# Editing a nanobody against sporulation protein F

Target sequence: MIVDDQPGIRLLLEEILKTEGYEIKTAENGKEALDKIVNQPPDLLMVDYKLPIMDASALLHRLEESGVVVPAILMSGLAEELEGKKDQFPMVEEIFAKPFNIEDARERVNRILAKKTNN

Starting nanobody: QVQLQESGGGLVQAGGSLRLSCATSTHISSILFMAWFRQAPGKEREFVAVLDRSGGFADYANSVKNRFTISRDNAKNTVYLQMNSLKPEDTAVYYCAALLQVADLRKEEYYKNWGQGTQVTVSS

Computed backbone of the complex, before any changes:
Amino acid sequence: MIVDDQPGIRLLLEEILKTEGYEIKTAENGKEALDKIVNQPPDLLMVDYKLPIMDASALLHRLEESGVVVPAILMSGLAEELEGKKDQFPMVEEIFAKPFNIEDARERVNRILAKKTNN
Amino acid sequence: QVQLQESGGGLVQAGGSLRLSCATSTHISSILFMAWFRQAPGKEREFVAVLDRSGGFADYANSVKNRFTISRDNAKNTVYLQMNSLKPEDTAVYYCAALLQVADLRKEEYYKNWGQGTQVTVSS
Repeated sequence: MIVDDQPGIRLLLEEILKTEGYEIKTAENGKEALDKIVNQPPDLLMVDYKLPIMDASALLHRLEESGVVVPAILMSGLAEELEGKKDQFPMVEEIFAKPFNIEDARERVNRILAKKTNN
Repeated sequence: QVQLQESGGGLVQAGGSLRLSCATSTHISSILFMAWFRQAPGKEREFVAVLDRSGGFADYANSVKNRFTISRDNAKNTVYLQMNSLKPEDTAVYYCAALLQVADLRKEEYYKNWGQGTQVTVSS
């Protein structure tokens, strides 16, 4: 699932990951994401750190309270603010500091999902 | 490395139209977003428009919305800015820029590939 309030970024990431053969769902904010995740948990969550209505920290906290275990990627233009978030949220596997290369992002997503299917 | 070259600038009377072109030296499919920025004398460079690589998403600054249209021709590796209903406030050097990474689309600091600019002057 891709959670970002910028339509152009959502469309780009969806296009790239669909080319890899993944099924993509999207959300514009943390509340929409929470509702969709509870209804049908994804294999991977890509979430922008700054979201309207419900931010990424609140979303991840709500998912943990609900017993949902989904590997997550945090995306942010402020890499220093994300320092330590892997330790704060166990489901956070990766941090993507903006700007990031789309090819590197694709490879890192593939690695995370490959680990999941081996279980 | 992406090389960008703008053309189509010039002098036009208020209410007139111009079409800017931005030709790329490389395959446009490797460019995630193409954008136009402009810089008026004594002002900072500002966002004008952005288009995704598929042409399915476009965004505009409020000051140009409904007057300017960004488009692309993949066969020519070219992006266009159609500027209608031009105002003296639109007088600026217009820059084409390419975004090769995922970032905020409106912030000039994330664009690493720029053209040399083309002058647009709108007389009253």

The target is stage 0 sporulation protein F, a two-component response regulator from Bacillaceae. The site combines a largely nonpolar helical surface (P7, G8, I9 and L12, with acidic E15 alongside), a loop carrying P99 and F100, and nearby I102. The nanobody's CDR1 and CDR2 loops lie mainly against the helix, while CDR3 spans helix and loop.

Every structure and binding effect described here, however plausible, is computed rather than measured. Each mutant is made from the best design so far, the incumbent, and compared with it. Edits are always in the binder, and numbering runs sequentially along each chain, without an antibody scheme.

## 1. G56S

G56, in CDR2, has no steady contact with the target. What would you expect G56S to do to binding, if anything?

Result: Probably nothing; predicted binding is about the same, and the incumbent stays. Serine makes no steady contact either.

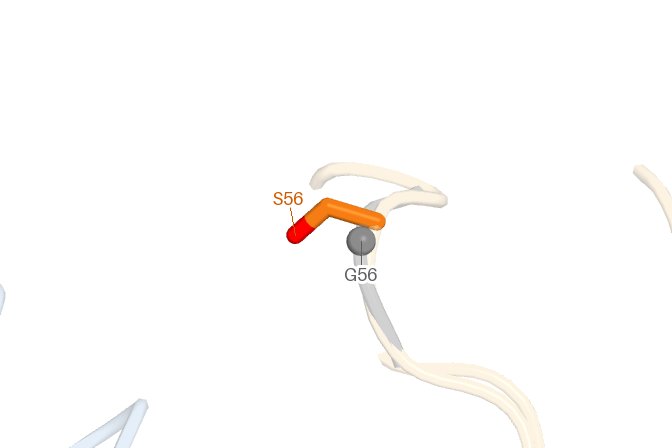
G56S, with no target residue near enough to draw; close-ups show old side chains in gray, new ones in orange and target residues in blue. In every panel, a dashed line is a polar contact in that particular model; some don't hold up in repeat predictions, and the text doesn't count them.

## 2. E108D

E108, in CDR3, also lacks a lasting target contact. Can you say whether E108D raises binding?

Result: It doesn't; predicted binding is flat, and the edit is dropped. The shorter acid keeps the charge and still does not engage the target.

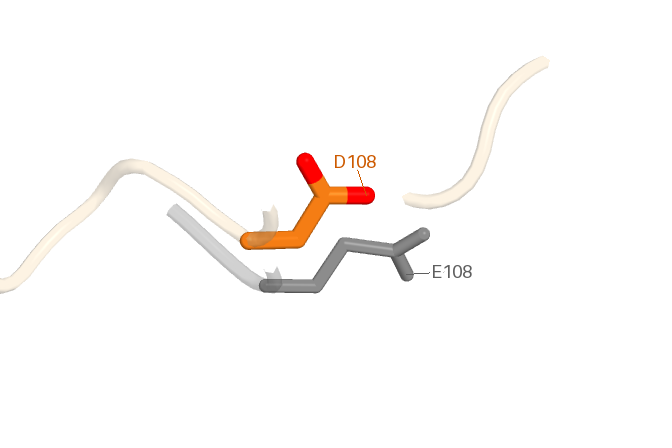
E108D, with no target residue close enough to show.

## 3. V102I and Y110L

In CDR3, V102 rests against target I9 and F100 and forms a backbone-to-backbone hydrogen bond with F100. Y110 lies on target P99. Would the V102I/Y110L mutant bind less well than the incumbent?

Result: Yes, it is predicted to bind less well. The mutant cannot be placed reliably on the target, so contacts cannot explain the loss, and neither edit can be singled out.

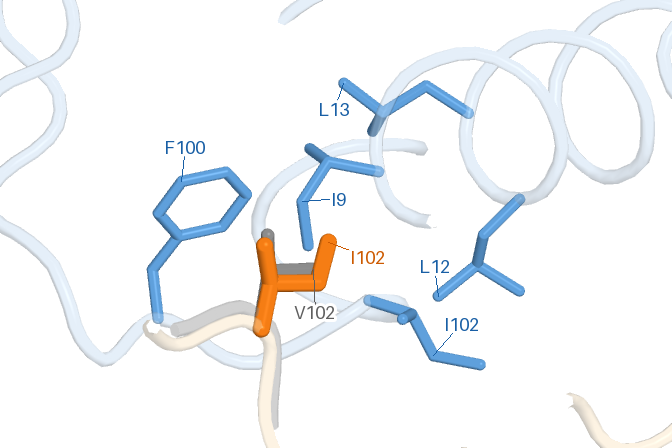
V102I with target I9, L12, L13, F100 and I102.

## 4. A103G

A103, in CDR3, sits against target P99. Does A103G improve recognition of the target?

Result: Yes, predicted recognition improves, and A103G joins the incumbent. G103 only grazes target Q6, I9 and K98, but binder Y110 gains contact with K98. Removing the methyl group may let the loop settle more comfortably.

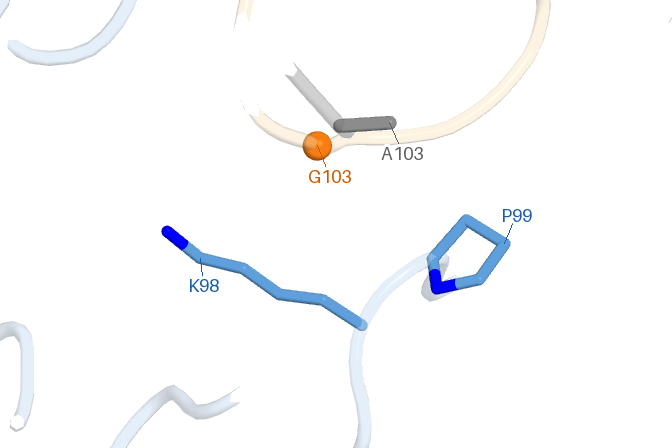
A103G with target K98 and P99.

## 5. R106Y

R106, in CDR3, just brushes target Q6. What, if anything, would you expect R106Y to do to binding?

Result: Probably strengthen it; the prediction improves, and R106Y is carried forward. Y106 packs against Q6, and binder D104 gains a hydrogen bond to the same residue. The ring may offer the glutamine a steadier surface than flexible arginine does.

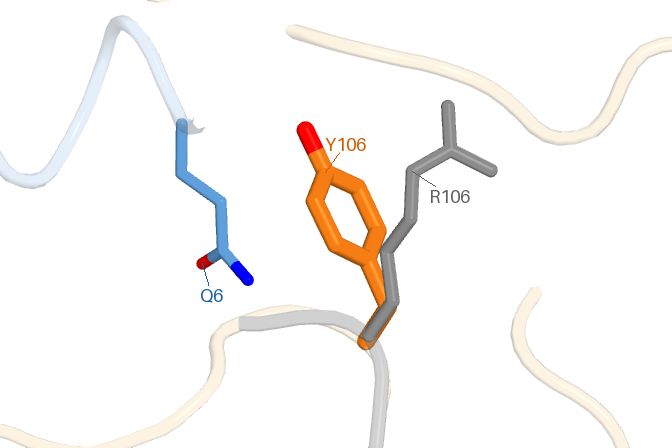
R106Y with target Q6.

## 6. L32N and Q101T

L32, in CDR1, contacts target L12 and I102, while Q101, in CDR3, contacts target P99 and F100. Can you say whether L32N with Q101T raises binding?

Result: It doesn't; predicted binding falls sharply. N32 keeps L12 but loses I102, and T101 keeps F100 but loses P99. Thinner packing on both parts of the site is a likely cause, though this mutant cannot divide the blame.

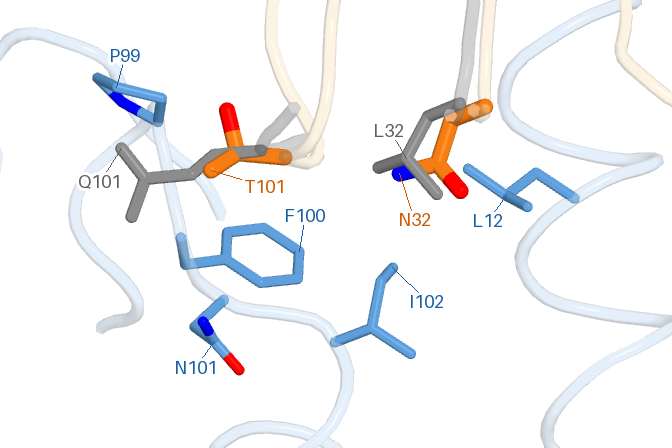
L32N and Q101T with target L12, P99, F100, N101 and I102.

## 7. Q101W and V102Y

Q101 lies along target P99 and F100. Its CDR3 neighbor V102 now touches target I9, F100 and I102, and retains its backbone hydrogen bond. Would the Q101W/V102Y mutant bind less well than the incumbent?

Result: Yes, far less well in the prediction, and no dependable bound arrangement emerges. The large rings may crowd the close approach between the backbones, but there are no contacts to confirm this.

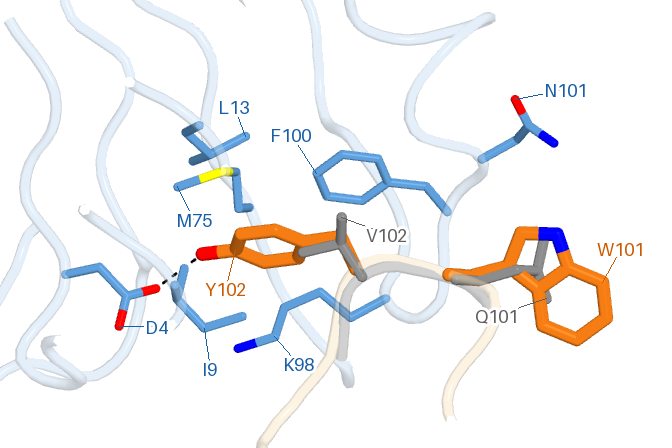
Q101W and V102Y with target residues including I9, L13, K98, F100 and N101.

## 8. Y110R

Y110, in CDR3, rests on target K98 and P99. Does Y110R improve recognition of the target?

Result: No, predicted recognition worsens greatly. The binder's placement is too uncertain to assign contacts. Plausibly, arginine gives up a ring suited to proline while bringing positive charge near K98.

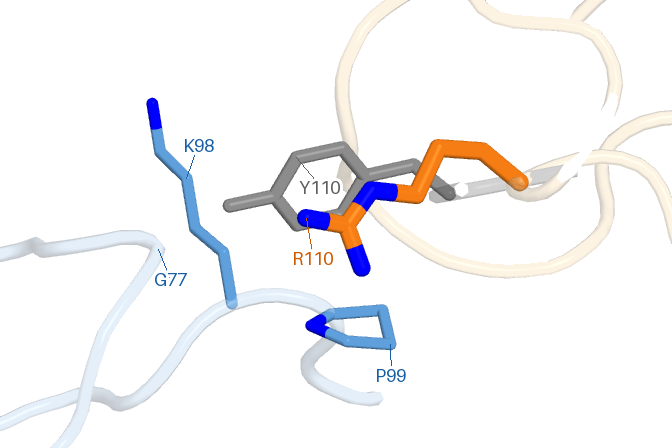
Y110R with target G77, K98 and P99.

## 9. F33V

F33, in CDR1, covers G8, I9 and L12 on the target helix. What would you expect F33V to do to binding?

Result: Probably weaken it, and the predicted loss is large. V33 has no steady target contact. Valine is nonpolar too, but seems too short to reach the surface that glycine leaves open on the helix.

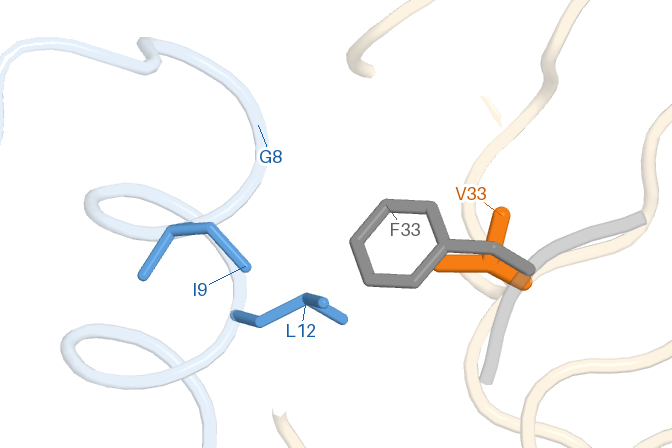
F33V with target G8, I9 and L12.

## 10. Y110H

Y110H puts a smaller, more polar ring where CDR3 meets target K98 and P99. Can you say whether it raises binding?

Result: It doesn't; it lowers predicted binding, though less than arginine does. H110 still touches both residues, suggesting that a ring preserves the arrangement while tyrosine's broader face packs better.

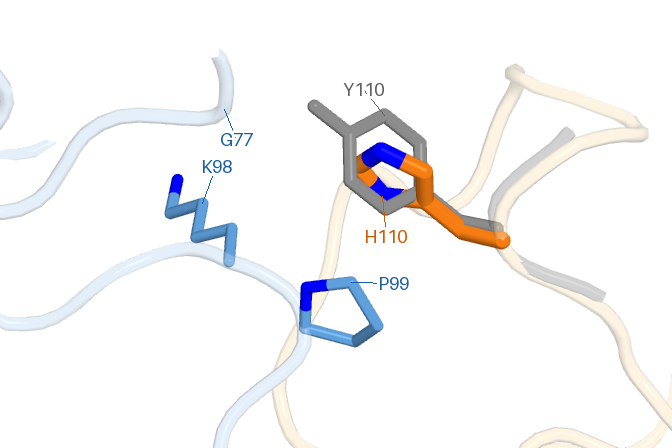
Y110H with target G77, K98 and P99.

## 11. L32N

L32N now comes alone, replacing the CDR1 leucine that touches target L12 and I102. Would this mutant bind less well than the incumbent?

Result: Yes, it is expected to bind less well. N32 keeps L12 and loses I102, and its amide probably suits this nonpolar patch poorly. The loss is milder than in mutant 6, implying that Q101T adds harm there.

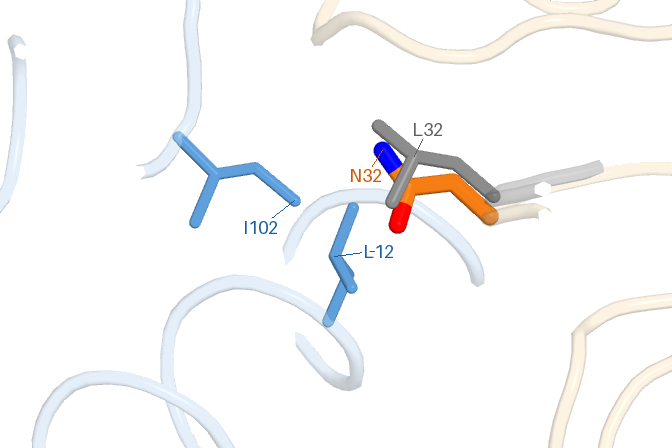
L32N with target L12 and I102.

## 12. L105Y and K112T

In CDR3, L105 lies against target G8 and I9 and makes a backbone hydrogen bond to target Q6. K112 has no steady target contact. Does L105Y with K112T improve recognition?

Result: Yes, predicted recognition improves, and both edits enter the incumbent. Y105 spreads over Q6, G8 and I9 and hydrogen-bonds to the G8 backbone, while T112 remains unengaged. The contacts point toward the tyrosine, but neither edit is tested alone.

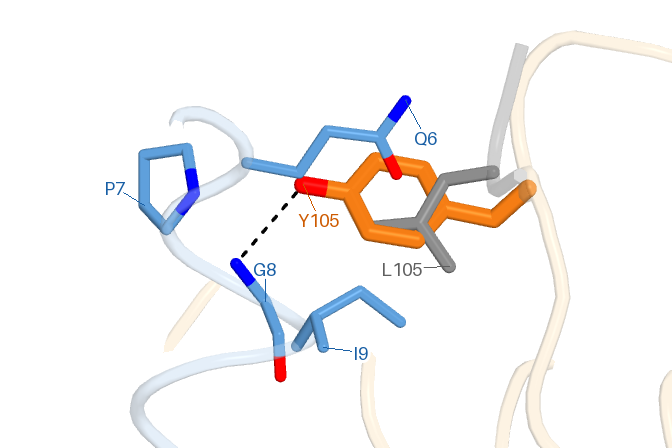
L105Y with target Q6, P7, G8 and I9.

## 13. G103Q

G103, in CDR3, only skims target Q6, I9 and K98. What would you expect G103Q to do to binding, if anything?

Result: Probably weaken it; the prediction is worse. Q103 packs against K98, but binder Y110 loses K98 and P99, and binder V102 loses target I102. Since glycine also beats alanine, a side chain here probably disturbs its neighbors' packing.

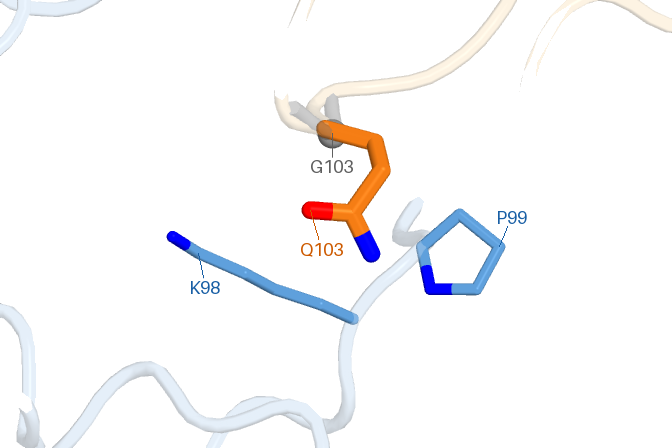
G103Q with target K98 and P99.

## 14. L32F

In the current incumbent, L32 of CDR1 touches only target L12. Can you say whether L32F raises binding?

Result: It doesn't; predicted binding drops. F32 reaches target L12 and I102, but binder V102 loses target I9 and I102. The larger ring may make its contact at CDR3's expense.

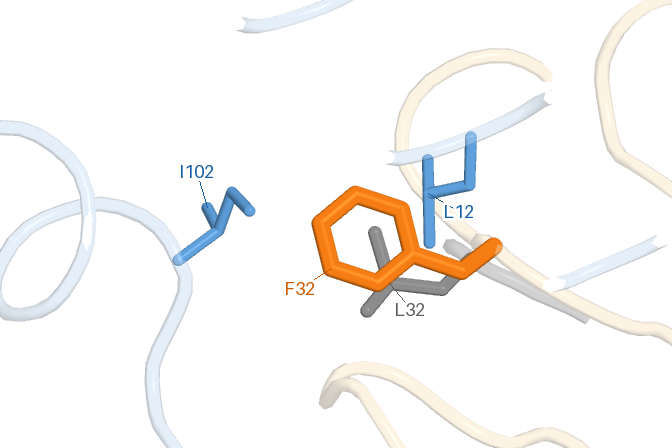
L32F with target L12 and I102.

## 15. L32R and S54E

L32 sits on target L12, and S54, in CDR2, lightly touches target E15. Would the L32R/S54E mutant bind less well than the incumbent?

Result: Yes, predicted binding is far weaker. Both new residues keep those contacts, but binder R53 loses its salt bridge to E15. Binder V102 gains target L12, and binder D104 packs against target Q6 while nearing the like-charged target D48. An acid beside E15 and a charge on a nonpolar patch could both hurt; their effects are not separated.

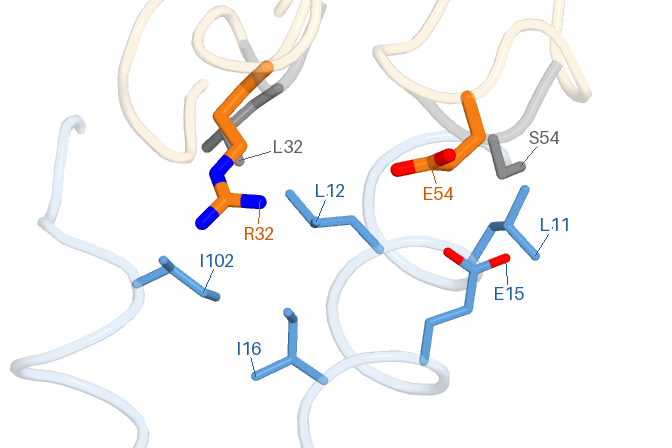
L32R and S54E with target L11, L12, E15, I16 and I102.

## 16. Y105E

Y105, in CDR3, covers target Q6, G8 and I9 and hydrogen-bonds to the G8 backbone. Does Y105E improve recognition?

Result: No, predicted recognition is much worse. E105 touches G8 and I9 and hydrogen-bonds to their backbones, but the packing on Q6 disappears, as does binder D104's hydrogen bond to it. Backbone bonding apparently cannot replace the ring's coverage.

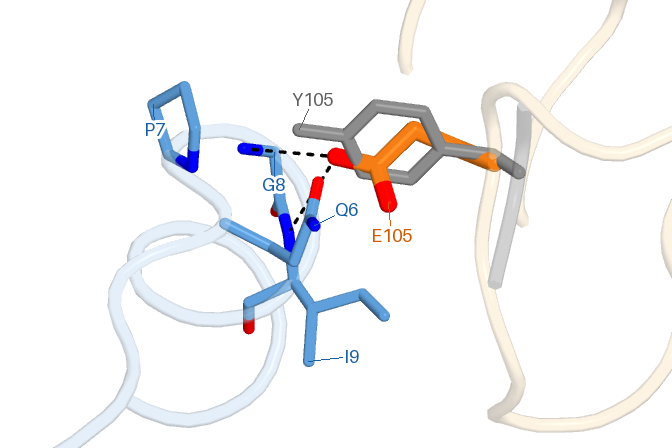
Y105E with target Q6, P7, G8 and I9.

## 17. Q101Y

Q101, in CDR3, runs beside target P99 and F100. What would you expect Q101Y to do to binding?

Result: Probably nothing; the prediction is about level, so glutamine stays. Y101 keeps both contacts and adds target N101. There seems to be room for a ring, but the added contact brings no evident benefit.

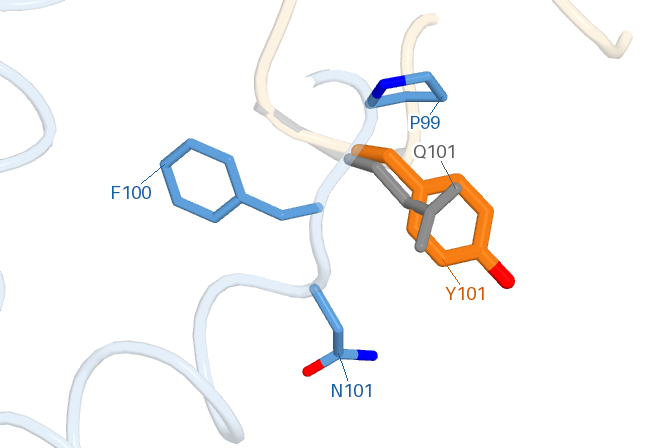
Q101Y with target P99, F100 and N101.

## 18. F57W and Y110K

F57, in CDR2, rests on target P7 and G8, and Y110, in CDR3, on target K98 and P99. Can you say whether F57W with Y110K raises binding?

Result: It doesn't; predicted binding falls steeply. W57 keeps its contacts and adds target L11, while K110 merely brushes target G77, K98 and P99. Binder L32 gains target I102, and binder F33 loses target I9. Harm from losing the tyrosine would fit the other mutants at 110, but F57W may contribute.

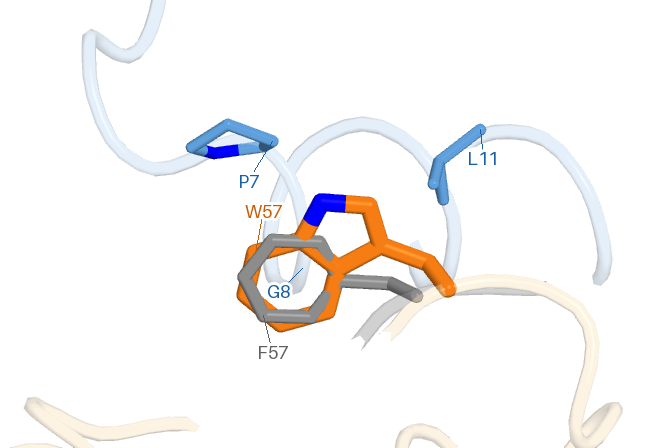
F57W with target P7, G8 and L11.

## What the target wants from a binder

The best design: QVQLQESGGGLVQAGGSLRLSCATSTHISSILFMAWFRQAPGKEREFVAVLDRSGGFADYANSVKNRFTISRDNAKNTVYLQMNSLKPEDTAVYYCAALLQVGDYYKEEYYTNWGQGTQVTVSS

It carries A103G, L105Y, R106Y and K112T, all in CDR3. It is predicted to bind far better than the start, with moderate confidence in the modelled interface.

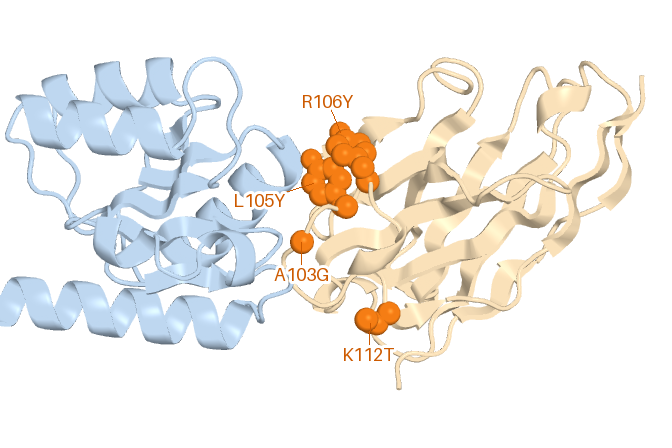
The final complex, with the target pale blue, the binder pale orange and side chains that differ from the start as orange spheres.

Against the target helix, the predictions favor an aromatic ring at binder position 33 and a medium-sized nonpolar residue at 32, where leucine beats asparagine and phenylalanine. Binder F57 covers target P7 and G8, and binder R53 pairs with target E15, though neither is tested alone. Around target Q6, the favored design has tyrosines at 105 and 106 and a hydrogen bond from D104.

Along the target loop, the predictions favor glycine at binder position 103 and tyrosine at 110. Position 101 accepts glutamine or tyrosine. Binder V102 supplies compact packing and a backbone hydrogen bond to target F100, and both paired mutants that enlarge it fare worse.

The predictions argue against shrinking F33, adding a side chain at 103, trading Y105 or Y110 for a charged residue, and gaining a local contact at the cost of the packing around it.